The target is a bacterial acetyltransferase.

Target sequence: MQKASQNLSHSTTQAAITTQASCIRDITHGENLHIITPVNLYECTFGDNVFIGPFVEIQSDVYIGDNCRIQSHSFICSLTRIGDHCFIGHGVMFINDTFATGAPAAHKSQWKGAHIGSNVSIGSNATILPVHICDNVVIGAGAVVTRDITKSGFYAGSPAKKLRPYTQAIRTSTPL

Starting minibinder: MSEEELFQLALEALRERAEDTGDSKGALELFAMAIEDNMEDVDDPEERAELQALYETVKGMAS

All structures and all gains or losses in binding described here are computed, and none has been checked by experiment.

Round 1 makes the change A10E, which is predicted to destabilize the complex severely. Ala10, in the binder's first helix, rests against the target's Phe154. Glutamate extends to target Val138 and Tyr155 and hydrogen-bonds to the backbone of Gly140, Tyr155 and Ala156. These bonds probably cannot repay the cost of burying a charge where a methyl group fit.

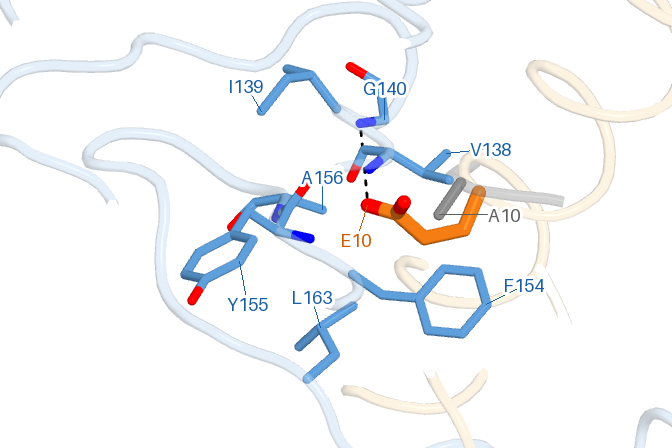
A10E near target Val138, Gly140, Phe154 and Tyr155, with the old side chain gray, the new one orange and target residues blue. In every panel, a dashed line is a polar contact in that particular model; the text counts only contacts that most of the models share.

Round 2, E16D + D37Y, is predicted to be harmless, though no improvement. The shorter Asp16 still touches target Phe87 but loses the hydrogen bond to Ser124. In the second helix, Tyr37 stays against target Ser152 and gives up the salt bridge to Lys162. Neither polar link appears essential. The starting design remains the parent sequence.

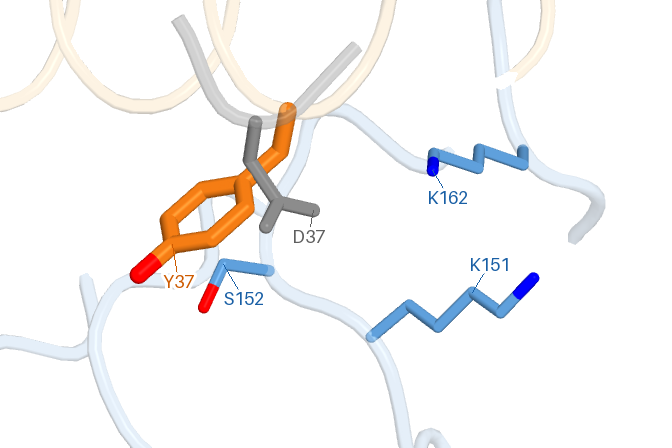
D37Y beside target Lys151, Ser152 and Lys162.

In round 3, A13V gives a better predicted binder. Ala13, in the first helix, only grazes the target, whereas valine settles against its Phe87, Ser121, Gly123, Val138 and Gly140. Glycines leave room on a protein surface, and the added methyl groups seem to fill it. A13V joins the parent sequence.

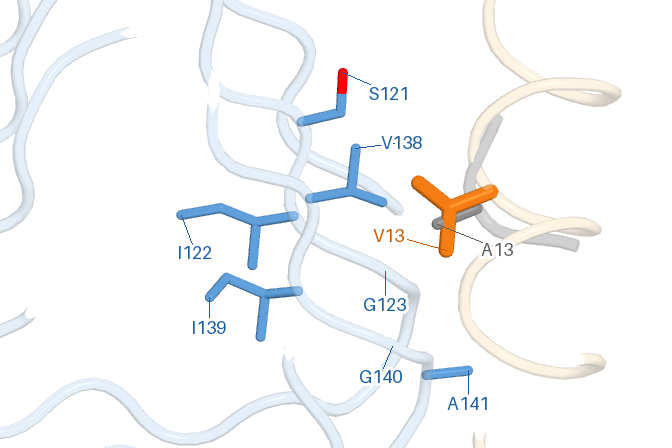
A13V among target Ser121, Gly123, Val138 and Gly140.

Round 4 enlarges the same side chain with V13I and is inferior by the computed score. Isoleucine keeps target Phe87, Ser121 and Gly123 and reaches Ile122, but loses Val138 and Gly140. The hollow appears shallow, with alanine underfilling it and isoleucine sitting less evenly. Val13 stays.

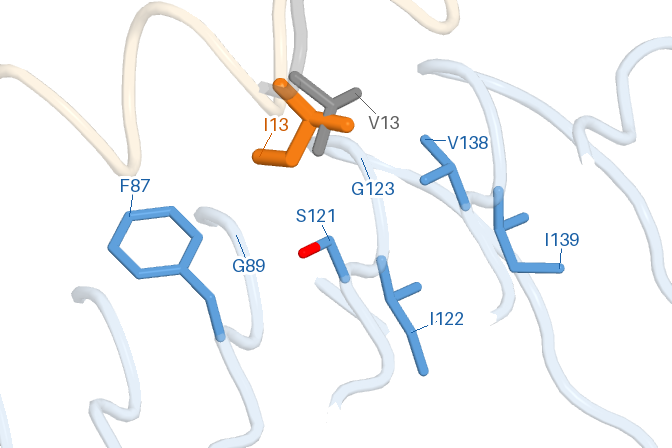
V13I with target Phe87, Ser121, Ile122, Gly123 and Val138.

D20Y + N38S, in round 5, leaves the predicted stability about the same. Asp20, late in the first helix, forms a salt bridge with target Arg69 and a hydrogen bond with Gln71. Tyrosine loses both but lies against Arg69, Gln71 and Phe87, so ring packing may compensate. Ser38, in the second helix, touches target Pro165 as asparagine did. Neither change is kept.

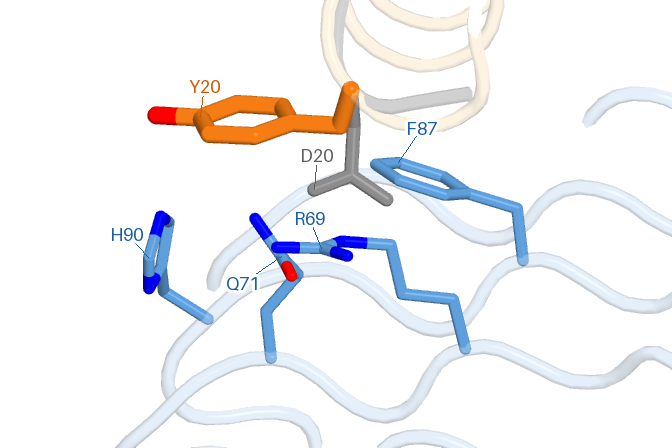
D20Y next to target Arg69, Gln71 and Phe87.

Round 6 brings F7T + R17L, predicted to be very harmful. Both positions lie in the first helix. In the parent sequence, Phe7 nestles among target Phe154, Leu163, Pro165, Tyr166 and Ala169, while Arg17 lies against Phe87 and hydrogen-bonds to Asn119, Ser121 and the His85 backbone. The variant cannot be placed reliably on the target, so its contacts are unknown. Threonine offers far less nonpolar surface and leucine has no hydrogen-bonding side chain, but their effects cannot be separated.

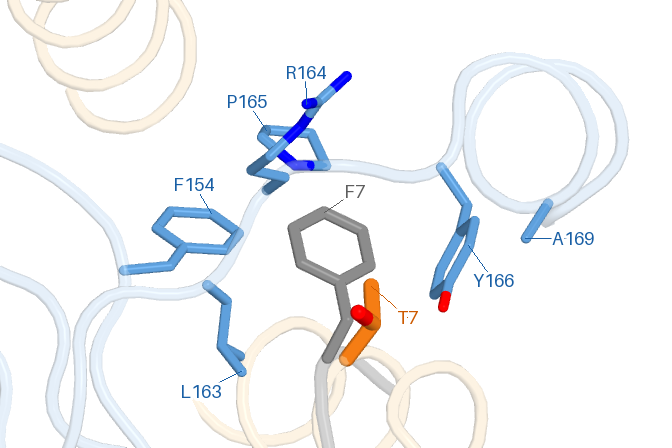
F7T with target Phe154, Leu163, Pro165 and Tyr166.

For round 7, Q8I + N38Q is neutral by the computed score. Ile8, in the first helix, meets target Ala169 just as glutamine did, and the longer Gln38 touches target Arg164 as well as Pro165. Both positions seem tolerant, and the parent sequence is unchanged.

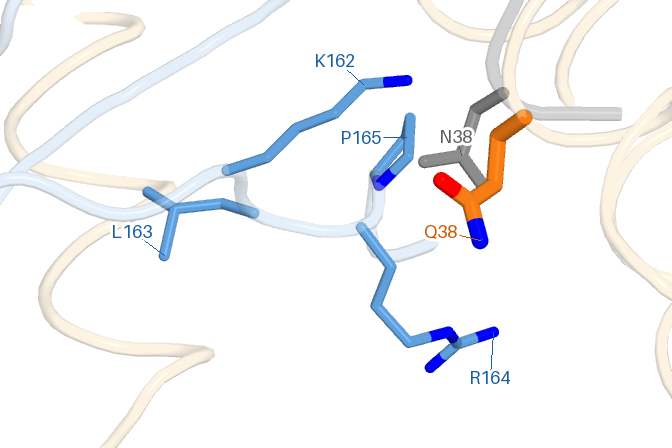
N38Q alongside target Arg164 and Pro165.

The change in round 8, E4N, is predicted to destabilize the complex. Glu4, near the start of the first helix, leans on target Tyr166. Asparagine meets Ala169 instead, while the binder's Phe7, Gln8 and Leu11 all lose that residue. This end of the helix may have shifted, and asparagine is also a weaker helix former. Glu4 is retained.

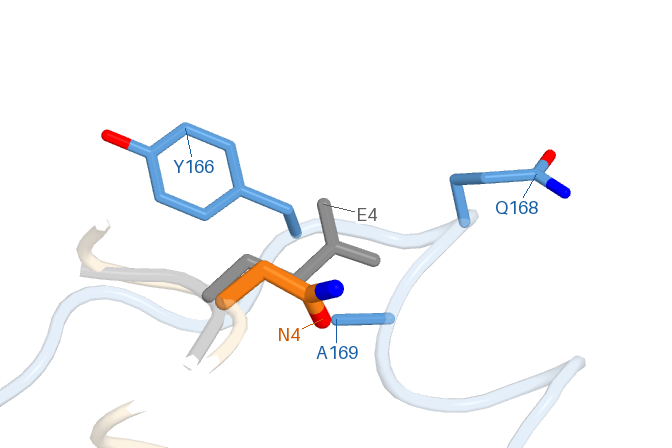
E4N near target Tyr166 and Ala169.

Round 9 tests L11E + R15S and yields a poorer predicted binder. Leu11 covers target Ala169, and Arg15, a turn further along, touches target Leu176. Glu11 merely brushes Tyr166, and Ser15 makes no lasting contact. The first helix probably loses useful packing against the target's C-terminal region, though either change could be responsible.

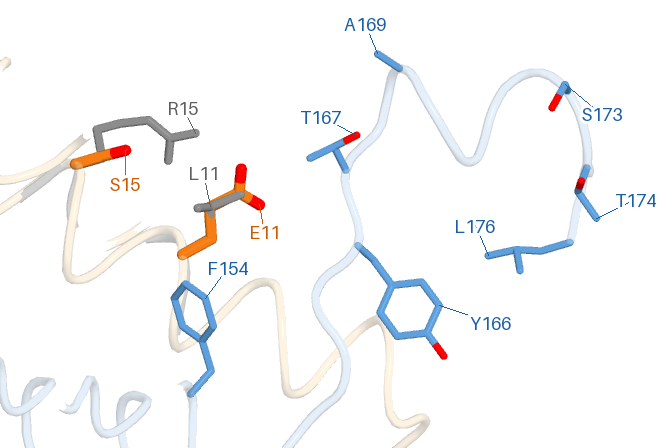
L11E + R15S facing target Tyr166, Ala169 and Leu176.

In round 10, D20N + A34G is predicted to be harmful. Asn20 still hydrogen-bonds to target Gln71 and reaches Arg69 through its backbone, but loses the salt bridge and the contact with Phe87. In the second helix, Ala34 sits against target Gly153 and Phe154, while glycine hardly reaches Phe154. Since round 5 tolerated an uncharged residue at binder position 20, lost packing or a more flexible helix is a likelier cause than lost charge alone.

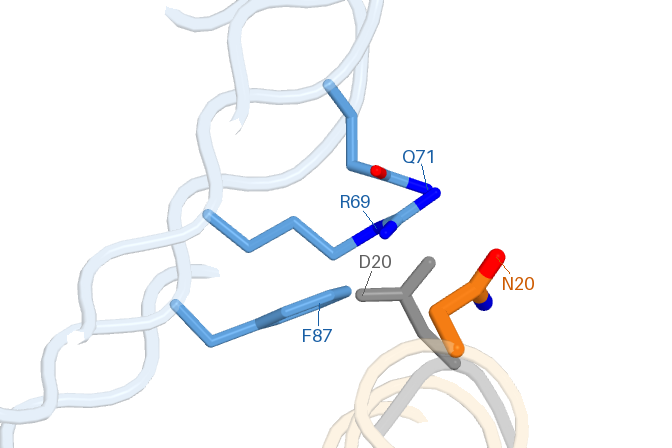
D20N with target Arg69, Gln71 and Phe87.

F7W + R17N, in round 11, is far inferior by the computed score. Trp7 keeps target Phe154, Leu163 and Ala169, trades Pro165 and Tyr166 for Thr167 and Ile170, and hydrogen-bonds to the Arg164 backbone. Asn17 holds target Phe87 and Ser121 but no longer bonds to His85 or Asn119. The larger ring may disturb the fit, or the shortened side chain at binder position 17 may account for the loss.

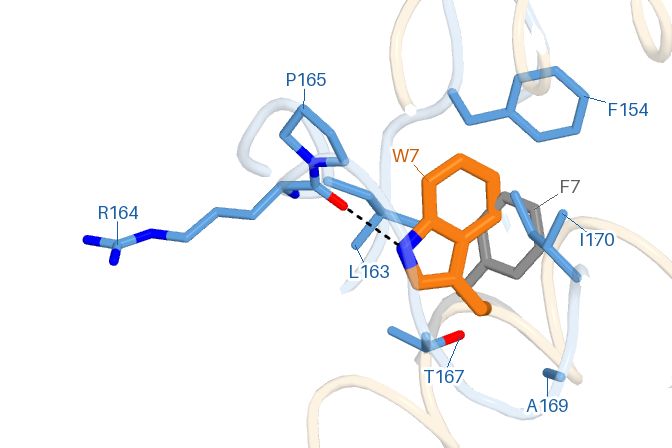
F7W among target Phe154, Leu163, Arg164, Thr167 and Ile170.

Round 12 introduces L28F, a poorer predicted binder than the parent sequence. Leu28, in the second helix, touches Leu176 at the target's very end, and phenylalanine finds no stable partner there. The rigid ring may fit this edge less well, so leucine stays.

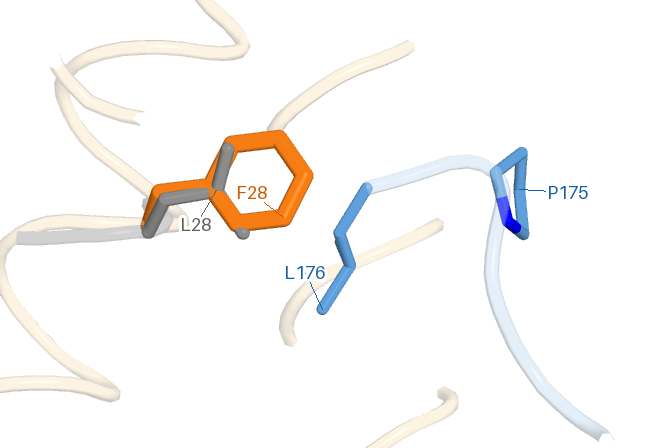
L28F near target Pro175 and Leu176.

With R17Q alone, round 13 is predicted to destabilize the complex greatly. Like asparagine before it, glutamine keeps target Phe87 and Ser121 and loses the hydrogen bonds to Asn119 and the His85 backbone. Arginine's reach and its guanidinium group, which can donate to several partners at once, appear critical. Losing Arg17 could therefore explain rounds 6 and 11, leaving the effects of the Phe7 replacements unresolved.

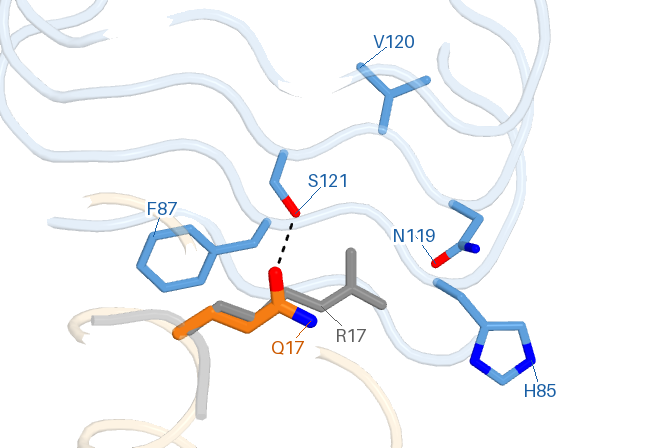
R17Q beside target His85, Phe87, Asn119 and Ser121.

Round 14, D37G + P45E, is predicted to be helpful. Asp37 hydrogen-bonds to target Ser152 in the parent sequence, whereas Gly37 bonds to Lys162 through its backbone. Position 45, in the binder's third helix, has no persistent target contact as either residue. Glycine may allow a closer approach, or glutamate may act through the binder's fold or charge, but the contacts do not settle this. Both changes are carried forward.

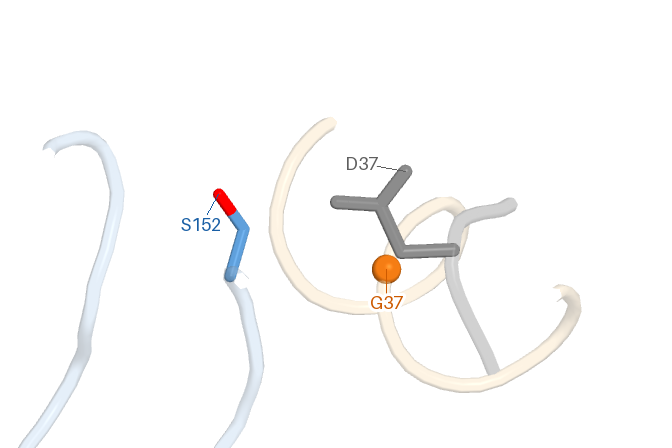
D37G next to target Ser152.

A53E, in round 15, is predicted to be harmless and brings no gain. Neither alanine nor glutamate at this third-helix position engages the target, which fits the lack of effect. The parent sequence keeps Ala53.

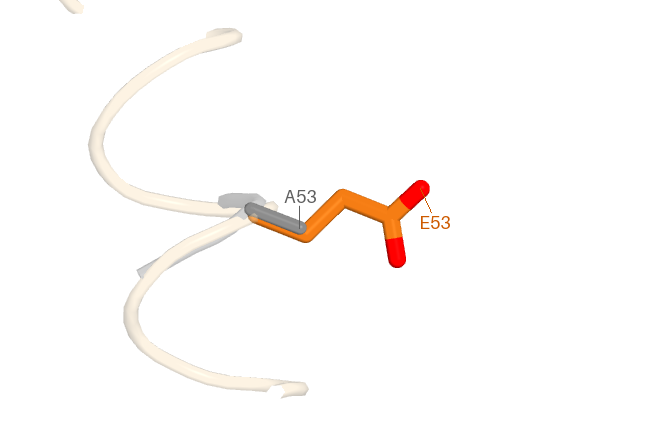
A53E, with no target residue near enough to be drawn.

In round 16, F31L + N38S is predicted to stabilize the complex. Leu31, in the second helix, touches target Phe154 and Ile170 just as phenylalanine did. Ser38 stays against target Pro165 but drops a hydrogen bond to the Leu163 backbone. Elsewhere, the binder's Phe7 and Leu11 regain target Ala169 and its Ile35 reaches Ile170, while its Glu3 leaves Tyr166 and its Val13 leaves Phe87. Smaller side chains may let the helices seat better. N38S was part of a neutral pair in round 5, which hints at F31L, but neither was tested alone. Both are kept.

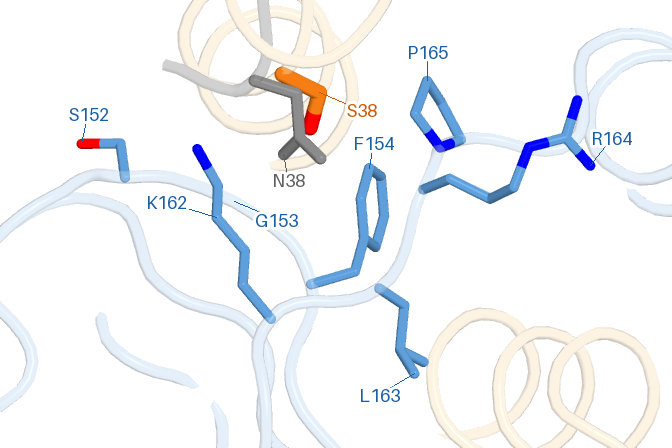
N38S near target Leu163, Arg164 and Pro165.

The best design overall carries A13V + F31L + D37G + N38S + P45E. It is a far better predicted binder than the starting design, and its interface is modelled with confidence.

Final sequence: MSEEELFQLALEVLRERAEDTGDSKGALELLAMAIEGSMEDVDDEEERAELQALYETVKGMAS

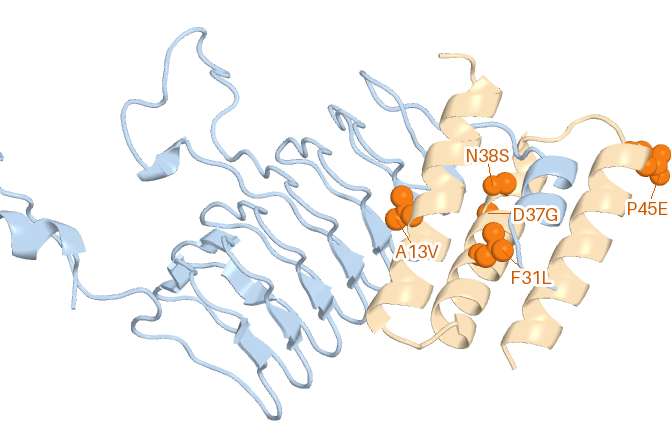
The whole final complex, with the target pale blue, the binder pale orange and side chains that differ from the start shown as orange spheres.

For this target, the predictions favor a closely fitted nonpolar core with a polar anchor beside it. The clearest requirement is arginine at binder position 17, lying against target Phe87 and hydrogen-bonding to Asn119 and Ser121. Position 13 does best with valine over target Gly123 and Gly140, and position 10 favors a small, uncharged residue next to Phe154. The binder's Phe7, Leu11, Leu31, Ala34 and Ile35 cover the hydrophobic patch formed by target Phe154, Leu163, Pro165, Ala169 and Ile170, although their individual contributions were not isolated.

Around that core, the predictions favor keeping the binder's Glu4 against target Tyr166 and its Leu28 in the second helix. Acidic binder residues at 20, 40, 41, 47 and 50 pair with the target's Arg69, Lys151, Lys162, Arg164 and Arg171, though tyrosine is also tolerated at 20. Binder positions 8, 16, 37, 38 and 53 accept some variation. The changes to avoid are a buried charge at binder position 10, a side chain larger than valine at 13 and any of the tested replacements for Arg17, with weaker evidence against a charge at 11 or glycine at 34. Extra contacts and hydrogen bonds do not by themselves improve predicted binding, and each side chain has to suit the space it occupies.